Interviewer: The target is transcription elongation factor GreA from Candidatus Saccharibacteria.

Target sequence: MKKIVNLTKDGKAELEKELKALIAERPQVADRLAYARSFGDLKENQEYTDARAEQRQIETRILEIEEILKNAKVIETGSFEKVSVGAKIRIKMLGKEHEYTIVGEVEADPLNGRISDISPIGKAIMGKKVGDKYVLPNGNEGEILAIE

Starting minibinder: MDLTEFDPWERRAILEQRLREVYRQKARAVRRLRALEDDESAEAAAERKELQYQIRAAADEIRQLRRALAEIEAEMRQ

Predicted starting complex, target first:
């Protein structure tokens, strides 16, 4: 039960941004719930159920982020010889280059290029140096091109 | 986007964000369909048909996303 979470400065900023957006969605979800209650029996069940599921999802994520930020300790990034948490890396896989920042599980945001150190790709590359090769569990092979 | 390179928590986050978007799309279509309920014009009849298609497509996508999320949750319990 870890109560203190190490975040990069950018990771904290992104969580704060997500939190603000989710809080801004609260009134919209509440309005959808109220509107759904005005439907006929069949429509009211479907849209109400969907709106309640969305509300739970939003509120759960808000609580998660608030807990993370409450216990956060901002860490500084430094020079990296090896892939480590906080490093921005460039890799080559299947003929394409990808750029990722390695973060802790709670900072993961794969749509924005932040992958966790415990993900399949994170595990495969952790501790590697520029020029090292790695193999994913699915058999795909890649190479570390740069560590920043 | 190839999700096979992400862990279950990362994949869950991606799918949950898409699911929220589809919920919103469906809700907008339902609200518009209700607004056209009493309009007897040919234009409204055509729009109602398109909205019904959009609602069915969104409902199908919601089911697919919920199934994928359930599989991820089962994976996380192992």
């Amino acid at each position: 039960m870890k109560k203190i979470v190490n975040l990069t400065k950018d990771g904290k900023a992104e969580l704060e941004k997500e939190l603000k957006a989710l809080i801004a969605e609260r009134p919209q979800v509440a309005d959808r719930l109220a509107y759904a209650r005005s439907f006929g029996d069949l429509k009211e069940n479907q849209e109400y159920t969907d709106a309640r599921a969305e509300q739970r999802q939003i509120e759960t994520r808000i609580l998660e982020i608030e807990e993370i930020l409450k216990n956060a300790k901002v860490i500084e990034t430094g020079s990296f010889e090896k892939v480590s948490v906080g490093a921005k890396i460039r890799i080559k896989m299947l003929g394409k280059e990808h750029e990722y920042t390695i973060v802790g599980e709670v900072e993961a945001d794969p749509l924005n290029g932040r992958i966790s150190d415990i993900s399949p790709i994170g595990k495969a590359i952790m501790g590697k140096k520029v020029g090292d090769k790695y193999v994913l569990p699915n058999g795909n092979e890649g190479e570390i091109l740069a560590i920043e | 986007m190839d999700l096979t390179e992400f862990d279950p928590w990362e994949r869950r986050a991606i799918l949950e964000q898409r699911l929220r978007e589809v919920y919103r799309q469906k809700a907008r279509a339902v609200r518009r369909l209700r607004a056209l309920e009493d309009d007897e014009s040919a234009e409204a009849a055509a729009e109602r048909k398109e909205l019904q298609y959009q609602i069915r497509a969104a409902a199908d996508e919601i089911r697919q996303l919920r199934r994928a999320l359930a599989e991820i949750e089962a994976e996380m319990r192992q």

Designer: All structures and binding effects here are computed estimates, untested by experiment.

Interviewer: The binder's Glu5 grazes target Met93 and Pro120, and its Tyr23 rests against target Asp50 and Glu54. Does Glu5Asp+Tyr23Phe make a weaker binder?

Designer: Yes, it is predicted to be weaker. No reliable bound arrangement emerges. The tyrosine hydroxyl may matter beside those acids, but either mutation could be responsible.

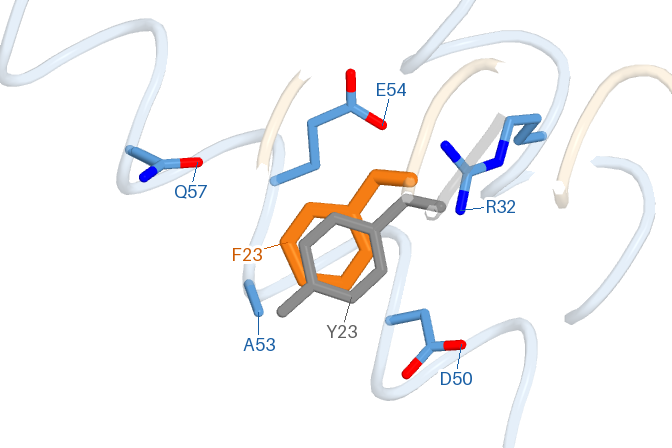
Tyr23Phe, with the old side chain gray, the new one orange, and target residues, including Asp50 and Glu54, blue. These views use one predicted model apiece and draw its polar contacts as dashes; only those that persist from model to model count as bonds in the text.

Interviewer: Binder Phe6 lies against target Pro110, and binder Leu19 brushes target Gln57. True or false: Phe6Gly+Leu19Glu costs binding.

Designer: True, predicted binding falls. The complex is uncertain, though glycine plausibly removes a hydrophobic contact and loosens the binder's opening loop.

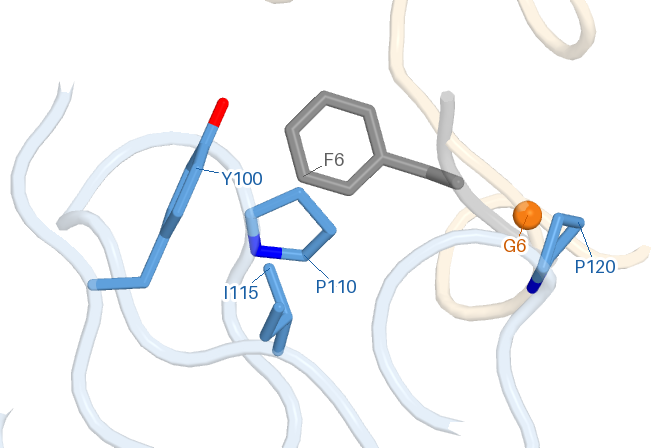
Phe6Gly near target Pro110, Ile115 and Pro120.

Interviewer: Arg31, on the binder's first helix, forms a salt bridge with target Asp31 and leans on target Tyr35. Suppose Arg31Trp were present. Is the binder poorer?

Designer: Yes, poorer in the model. It has no dependable placement, but tryptophan cannot supply the charge pairing, which probably explains the loss.

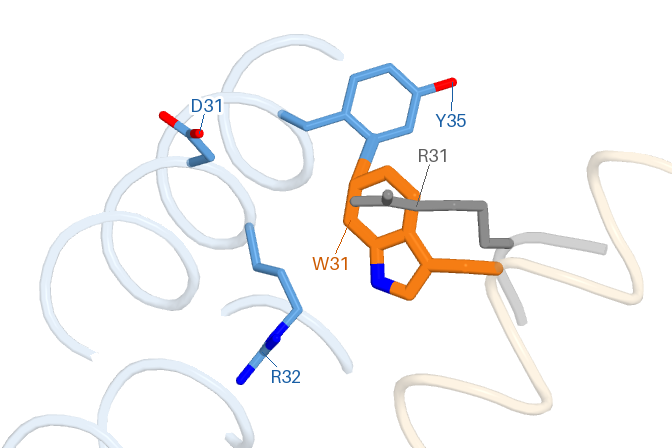
Arg31Trp near target Asp31, Arg32 and Tyr35.

Interviewer: Arg31Leu+Arg66Leu replaces that arginine and one on the binder's second helix that pairs with target Asp50. Stronger, weaker or no change?

Designer: Weaker, by prediction. The new contacts are unclear, but losing the positive charge at binder position 31 again seems a likely contributor.

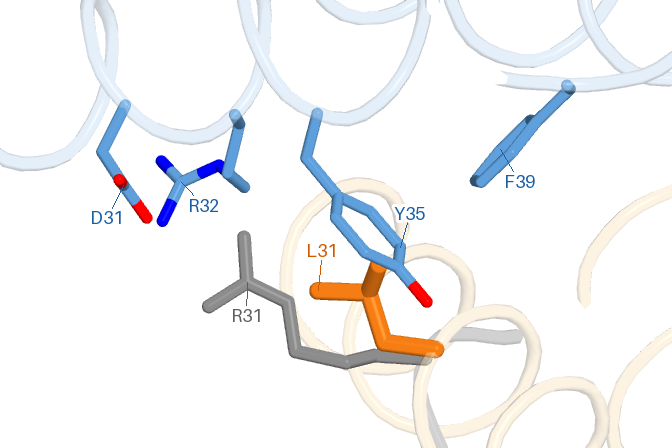
Arg31Leu, overlaid on the earlier pose, near target Asp31 and Tyr35.

Interviewer: On the binder's first helix, Glu16 touches target Gln57, and Arg34 lies against target Tyr35 and Phe39. Would Glu16Asp+Arg34Lys hurt the grip?

Designer: No, predicted binding holds steady, and the starting design remains the incumbent. Asp16 hydrogen bonds to target Gln57, and Lys34 keeps both aromatic contacts. Salt bridges from binder Arg24 and Arg66 disappear, suggesting they are dispensable.

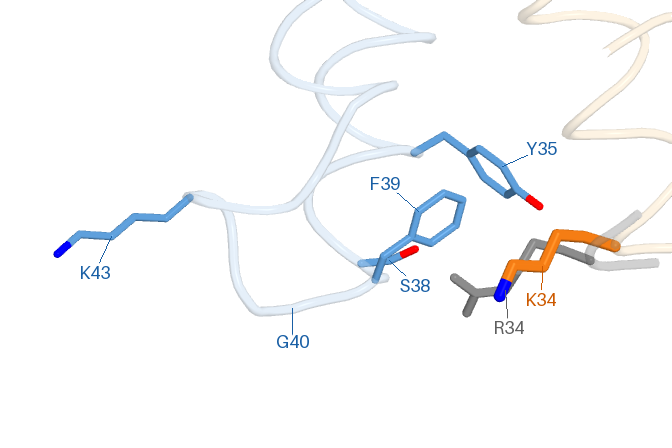
Arg34Lys near target Tyr35, Ser38 and Phe39.

Interviewer: Binder Phe6 meets target Pro110, while binder Asp7 hydrogen bonds to target Ser116. Is Phe6Arg+Asp7Ser worth keeping?

Designer: No, computed binding declines. There is no trustworthy complex to inspect, but both mutants lacking Phe6 fare worse, hinting that its ring matters.

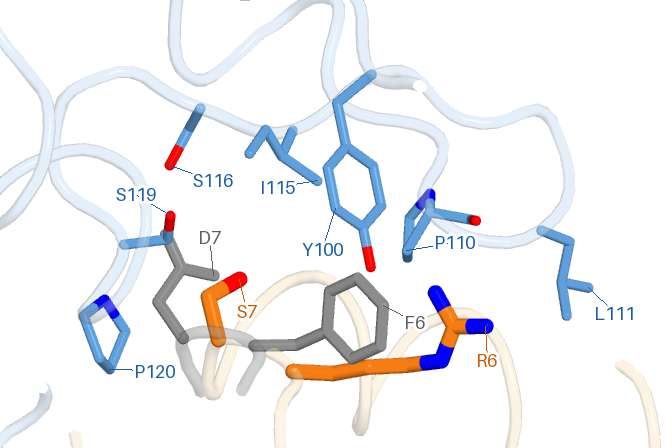
Phe6Arg+Asp7Ser, overlaid on the earlier pose, near target Pro110, Ile115 and Ser116.

Interviewer: Asp7Trp+Arg20His changes that aspartate and the binder's helical Arg20, which hydrogen bonds to target Gln57 and touches target Ile58. Might this be a weaker binder?

Designer: Yes, it is expected to be weaker. Its position is unresolved. Histidine may lack arginine's reach, or tryptophan may crowd the loop.

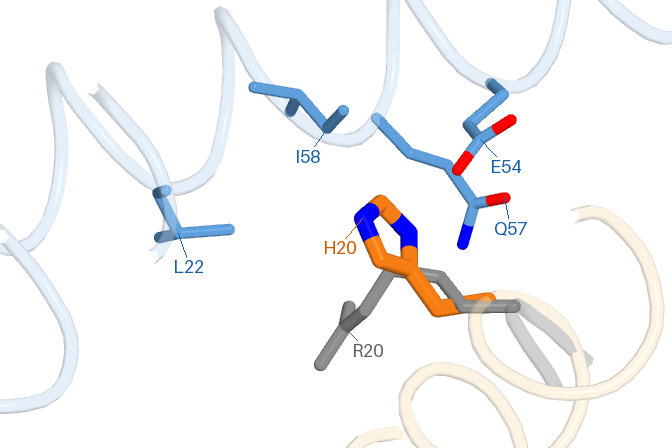
Arg20His near target Leu22, Gln57 and Ile58.

Interviewer: Asp7Glu+Ala27Gln lengthens the same aspartate and binder Ala27, which sits against target Arg32. True or false: binding suffers.

Designer: True, modelled binding is reduced. With no convincing structure, I can only suggest that glutamine is too large there or that glutamate fits the loop poorly.

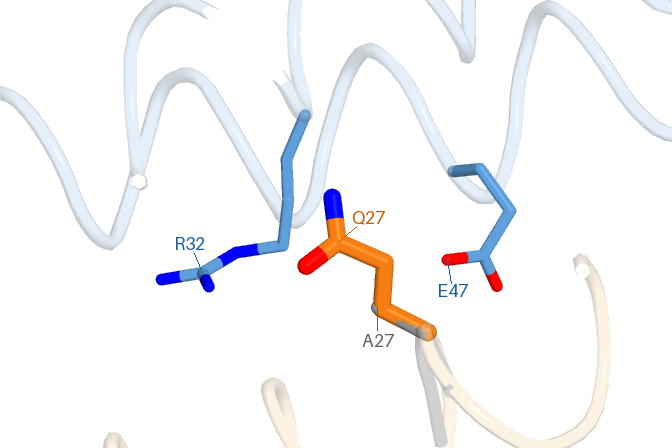
Ala27Gln, overlaid on the earlier pose, near target Arg32 and Glu47.

Interviewer: Suppose Arg20Tyr+Arg34Ser replaces the binder arginines that meet target Gln57 and Ile58, and target Tyr35 and Phe39, respectively. A poorer binder?

Designer: Yes, the prediction is poorer. The binding geometry is doubtful. Serine may be too short to cover the aromatic rings, though the tyrosine could also be at fault.

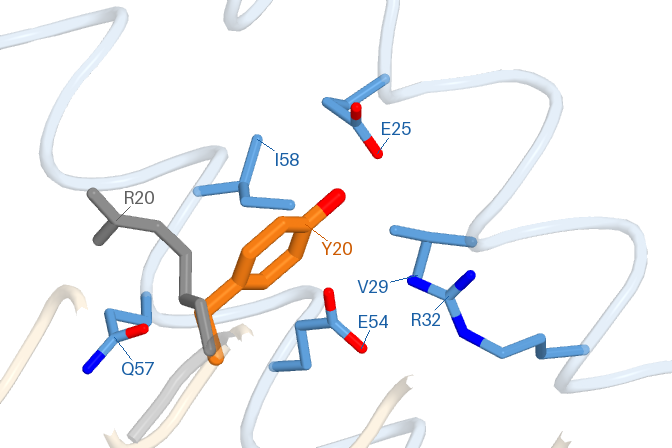
Arg20Tyr, overlaid on the earlier pose, near target Glu54, Gln57 and Ile58.

Interviewer: On the binder's first helix, Trp9 touches and hydrogen bonds to target Glu105, and Lys26 bridges target Glu47 and Asp50. Sort Trp9Arg+Lys26Arg: stronger, weaker or unchanged?

Designer: Weaker, as computed. Although arginine suits acidic neighbours, no clear docking results. Tryptophan's broad ring or lysine's particular fit may matter beyond charge.

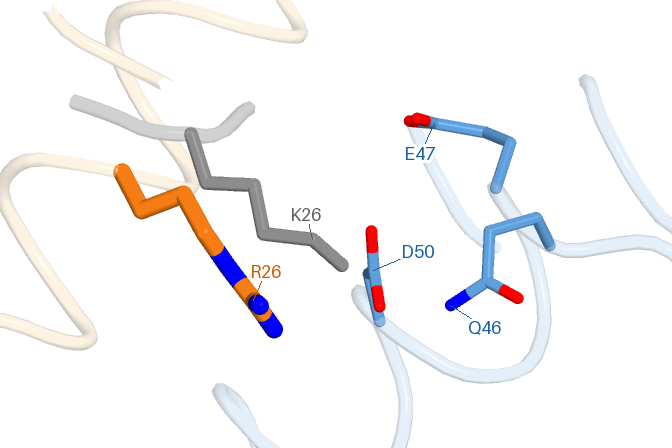
Lys26Arg near target Gln46, Glu47 and Asp50.

Interviewer: On that helix, Ala13 has no steady target contact, and Glu16 touches target Gln57. Would Ala13Arg+Glu16Ser hurt the grip?

Designer: No, predicted binding improves greatly, and this becomes the incumbent. Arg13 forms salt bridges with target Glu18 and Asp109 and hydrogen bonds to the backbone of target Ala108, despite the like charge of target Arg61 nearby. Ser16 makes a backbone hydrogen bond to target Gln57, and binder Arg66 loses its salt bridge. Reaching the acidic patch plausibly helps, but the two mutations share the credit.

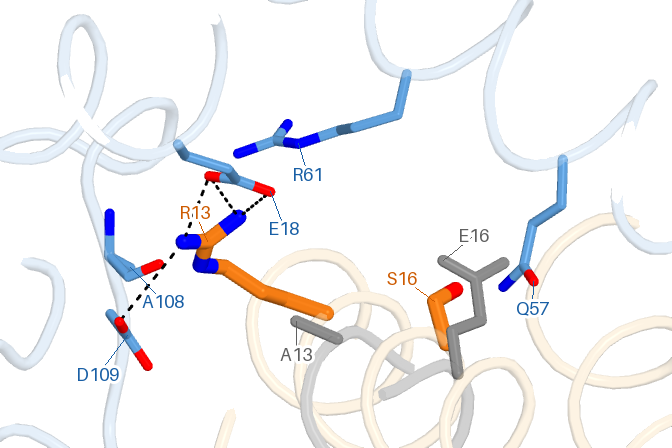
Ala13Arg+Glu16Ser near target Glu18, Gln57, Arg61, Ala108 and Asp109.

Interviewer: Glu5Thr+Arg13Tyr replaces that bridging arginine and binder Glu5, which now skims target Ser119, Pro120 and Ile121. Worth adopting?

Designer: No, expected binding drops below the incumbent's. Thr5 meets target Ile121, and Tyr13 lies against target Arg61 and Asp109. The salt bridges are gone, and packing apparently cannot replace them.

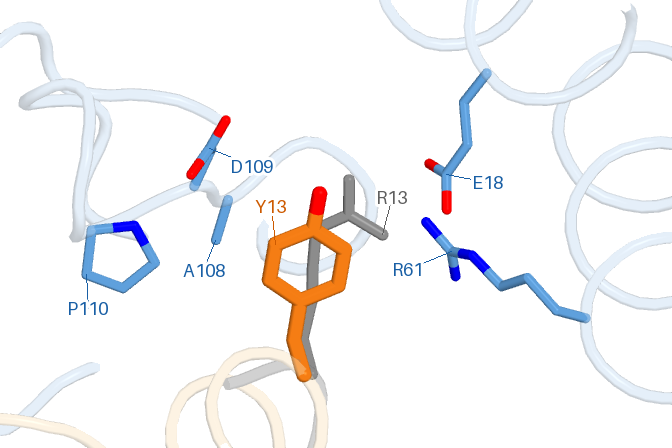
Arg13Tyr near target Glu18, Arg61 and Asp109.

Interviewer: Binder Asp7 hydrogen bonds to target Ser116 and touches target Ile118, close to the like-charged target Glu105. Binder Gln17 grazes target Asp109 and Leu111. Does Asp7Thr+Gln17Asn weaken binding?

Designer: It is predicted to strengthen it, in fact, and both mutations enter the incumbent. Thr7 hydrogen bonds to target Glu105 and nestles against target Ile118 and Ser119, while Asn17 makes no lasting contact. Binder Glu5 gains a hydrogen bond to target Asn138, and binder Trp9 gains packing against target Glu64 and a hydrogen bond to the target's Glu105 backbone. Relief of charge repulsion is a likely contributor.

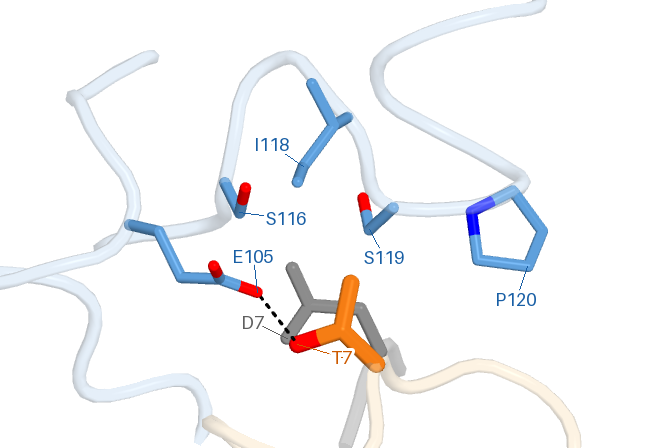
Asp7Thr near target Glu105, Ser116, Ile118 and Ser119.

Interviewer: True or false: Thr7Glu alone, replacing that partner of target Glu105, Ile118 and Ser119, costs binding.

Designer: True, and the predicted loss is large. Glu7 holds no steady contact, and the recent gains at binder Glu5 and Trp9 vanish. A long acidic side chain is probably repelled by target Glu105.

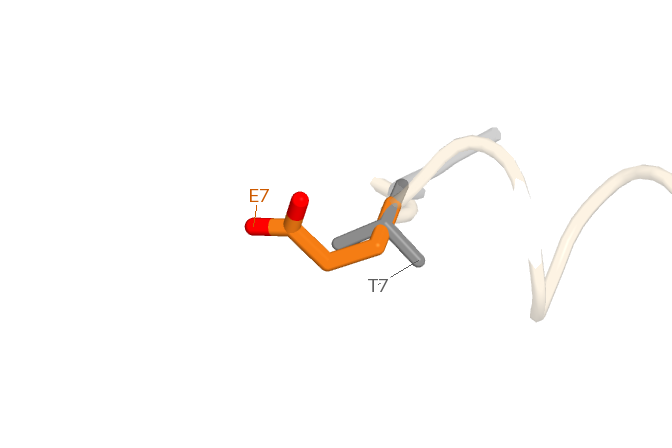
Thr7Glu, with the old binder overlaid on the new pose and no target residue close enough to draw.

Interviewer: Suppose Ala27Thr+Arg31His were present, where the alanine touches target Arg32 and the arginine engages target Asp31 and Tyr35. Is the binder poorer?

Designer: Yes, far poorer in the model. Thr27 and His31 keep the packing, but the bridge to target Asp31 goes. Binder Glu5 and Val30 lose their respective contacts with target Asn138 and Glu47, although binder Arg13 picks up a bridge to target Asp109. Losing Arg31's charge fits the earlier mutants, though threonine may contribute.

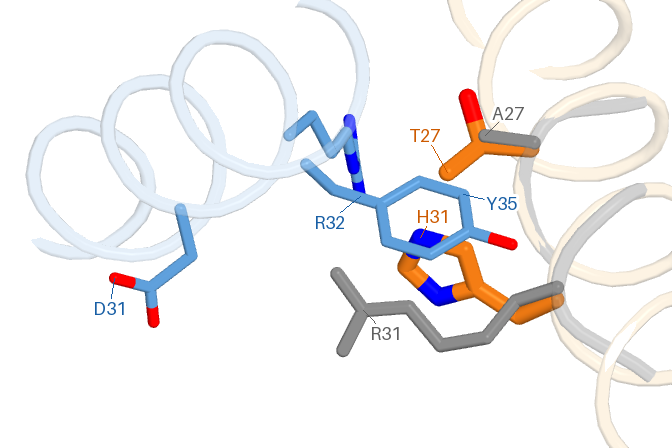
Ala27Thr+Arg31His near target Asp31, Arg32 and Tyr35.

Interviewer: Binder Met1 rests on target Leu111, while binder Leu36 has no regular target partner. Is Met1Gln+Leu36Glu stronger, weaker or unchanged?

Designer: About unchanged by prediction, so the incumbent stays. Gln1 only brushes target Leu111, and Glu36 finds no partner either, suggesting neither position carries much load.

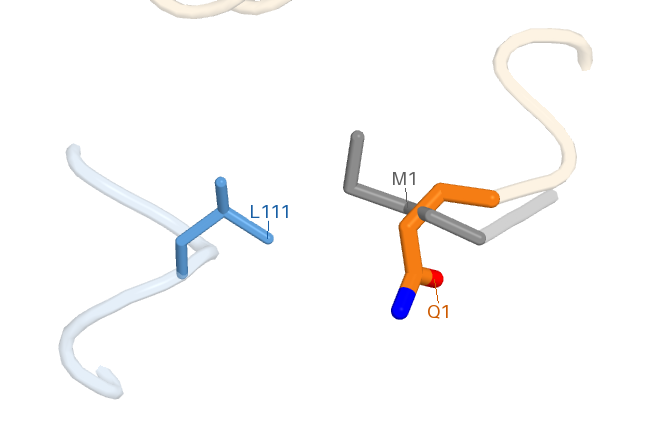
Met1Gln beside target Leu111.

Interviewer: Binder Lys26 pairs with target Glu47 and Asp50, and binder Arg34 covers target Tyr35 and Phe39. Would Lys26Val+Arg34Lys hurt the grip?

Designer: Yes, computed binding weakens sharply. Val26 touches target Arg32 instead of the acids, and Lys34 has no steady contact. Binder Tyr23 and Val30 lose packing, while binder Arg66 gains some against target Ala53. Since an earlier mutant tolerates Arg34Lys, I suspect the lost Lys26 salt bridges.

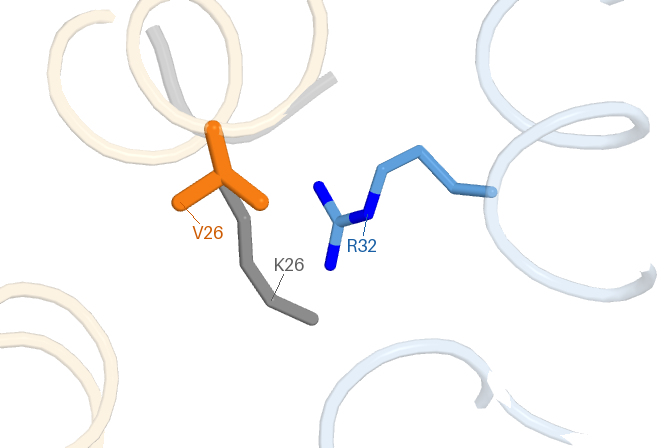
Lys26Val near target Arg32, with the old binder overlaid on the new pose.

Interviewer: Glu5, in the binder's loop, hydrogen bonds to target Asn138. Would Glu5Leu be worth keeping?

Designer: Yes, predicted binding improves, making it the incumbent. Leu5 settles against target Ile121 and Leu136, with a backbone-to-backbone hydrogen bond to that isoleucine. Binder Met1 and Phe6 gain packing against target Pro110 and Ile121 respectively, and binder Asp2 now hydrogen bonds to target Asn138. Leucine probably seats the loop better on this hydrophobic patch.

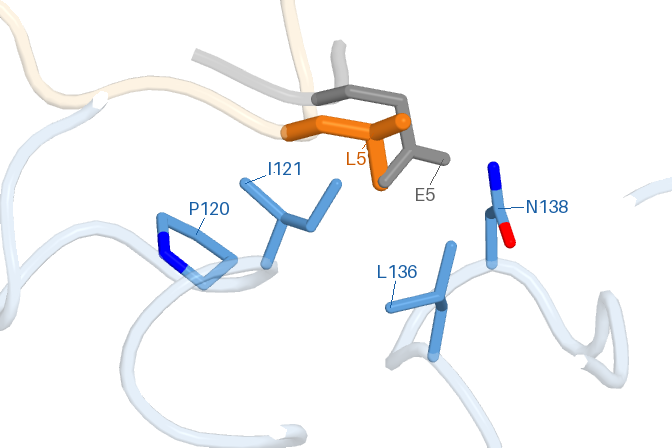
Glu5Leu near target Pro120, Ile121, Leu136 and Asn138.

Interviewer: Which design is best overall?

Designer: The one carrying Glu5Leu+Asp7Thr+Ala13Arg+Glu16Ser+Gln17Asn. It is predicted to bind far better than the start, with a confidently modelled interface.

Its sequence: MDLTLFTPWERRRILSNRLREVYRQKARAVRRLRALEDDESAEAAAERKELQYQIRAAADEIRQLRRALAEIEAEMRQ

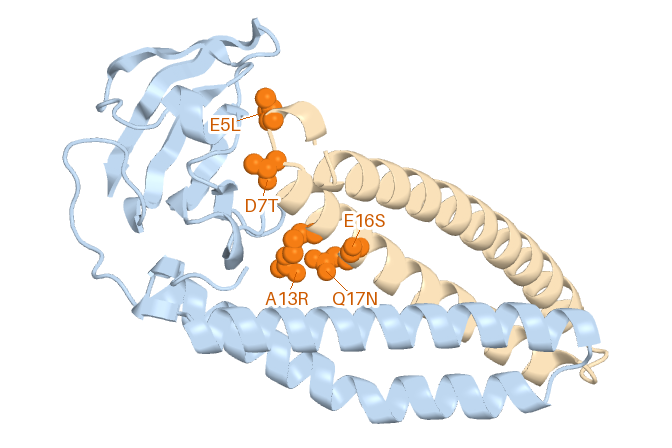
The whole final complex, with the target pale blue, the binder pale orange, and side chains that differ from the start as orange spheres.

Interviewer: What does this target want from a binder?

Designer: The predictions favor a helix that presents positive charges to the target's acids: Arg13 for target Glu18 and Asp109, Lys26 for target Glu47 and Asp50, and Arg31 for target Asp31. In the binder's loop, they favor hydrophobic Leu5 against target Ile121 and Leu136, and small, neutral Thr7 beside target Glu105.

With less certainty, because the evidence comes from paired mutations, they favor keeping the binder's aromatic Phe6, Trp9 and Tyr23, its long Arg20 and its small Ala27. Binder positions 1, 16 and 36 appear more tolerant. The changes to avoid, by these predictions, are an acid at binder position 7 and the loss of positive charge at 13, 26 or 31, even when the replacement still touches the target.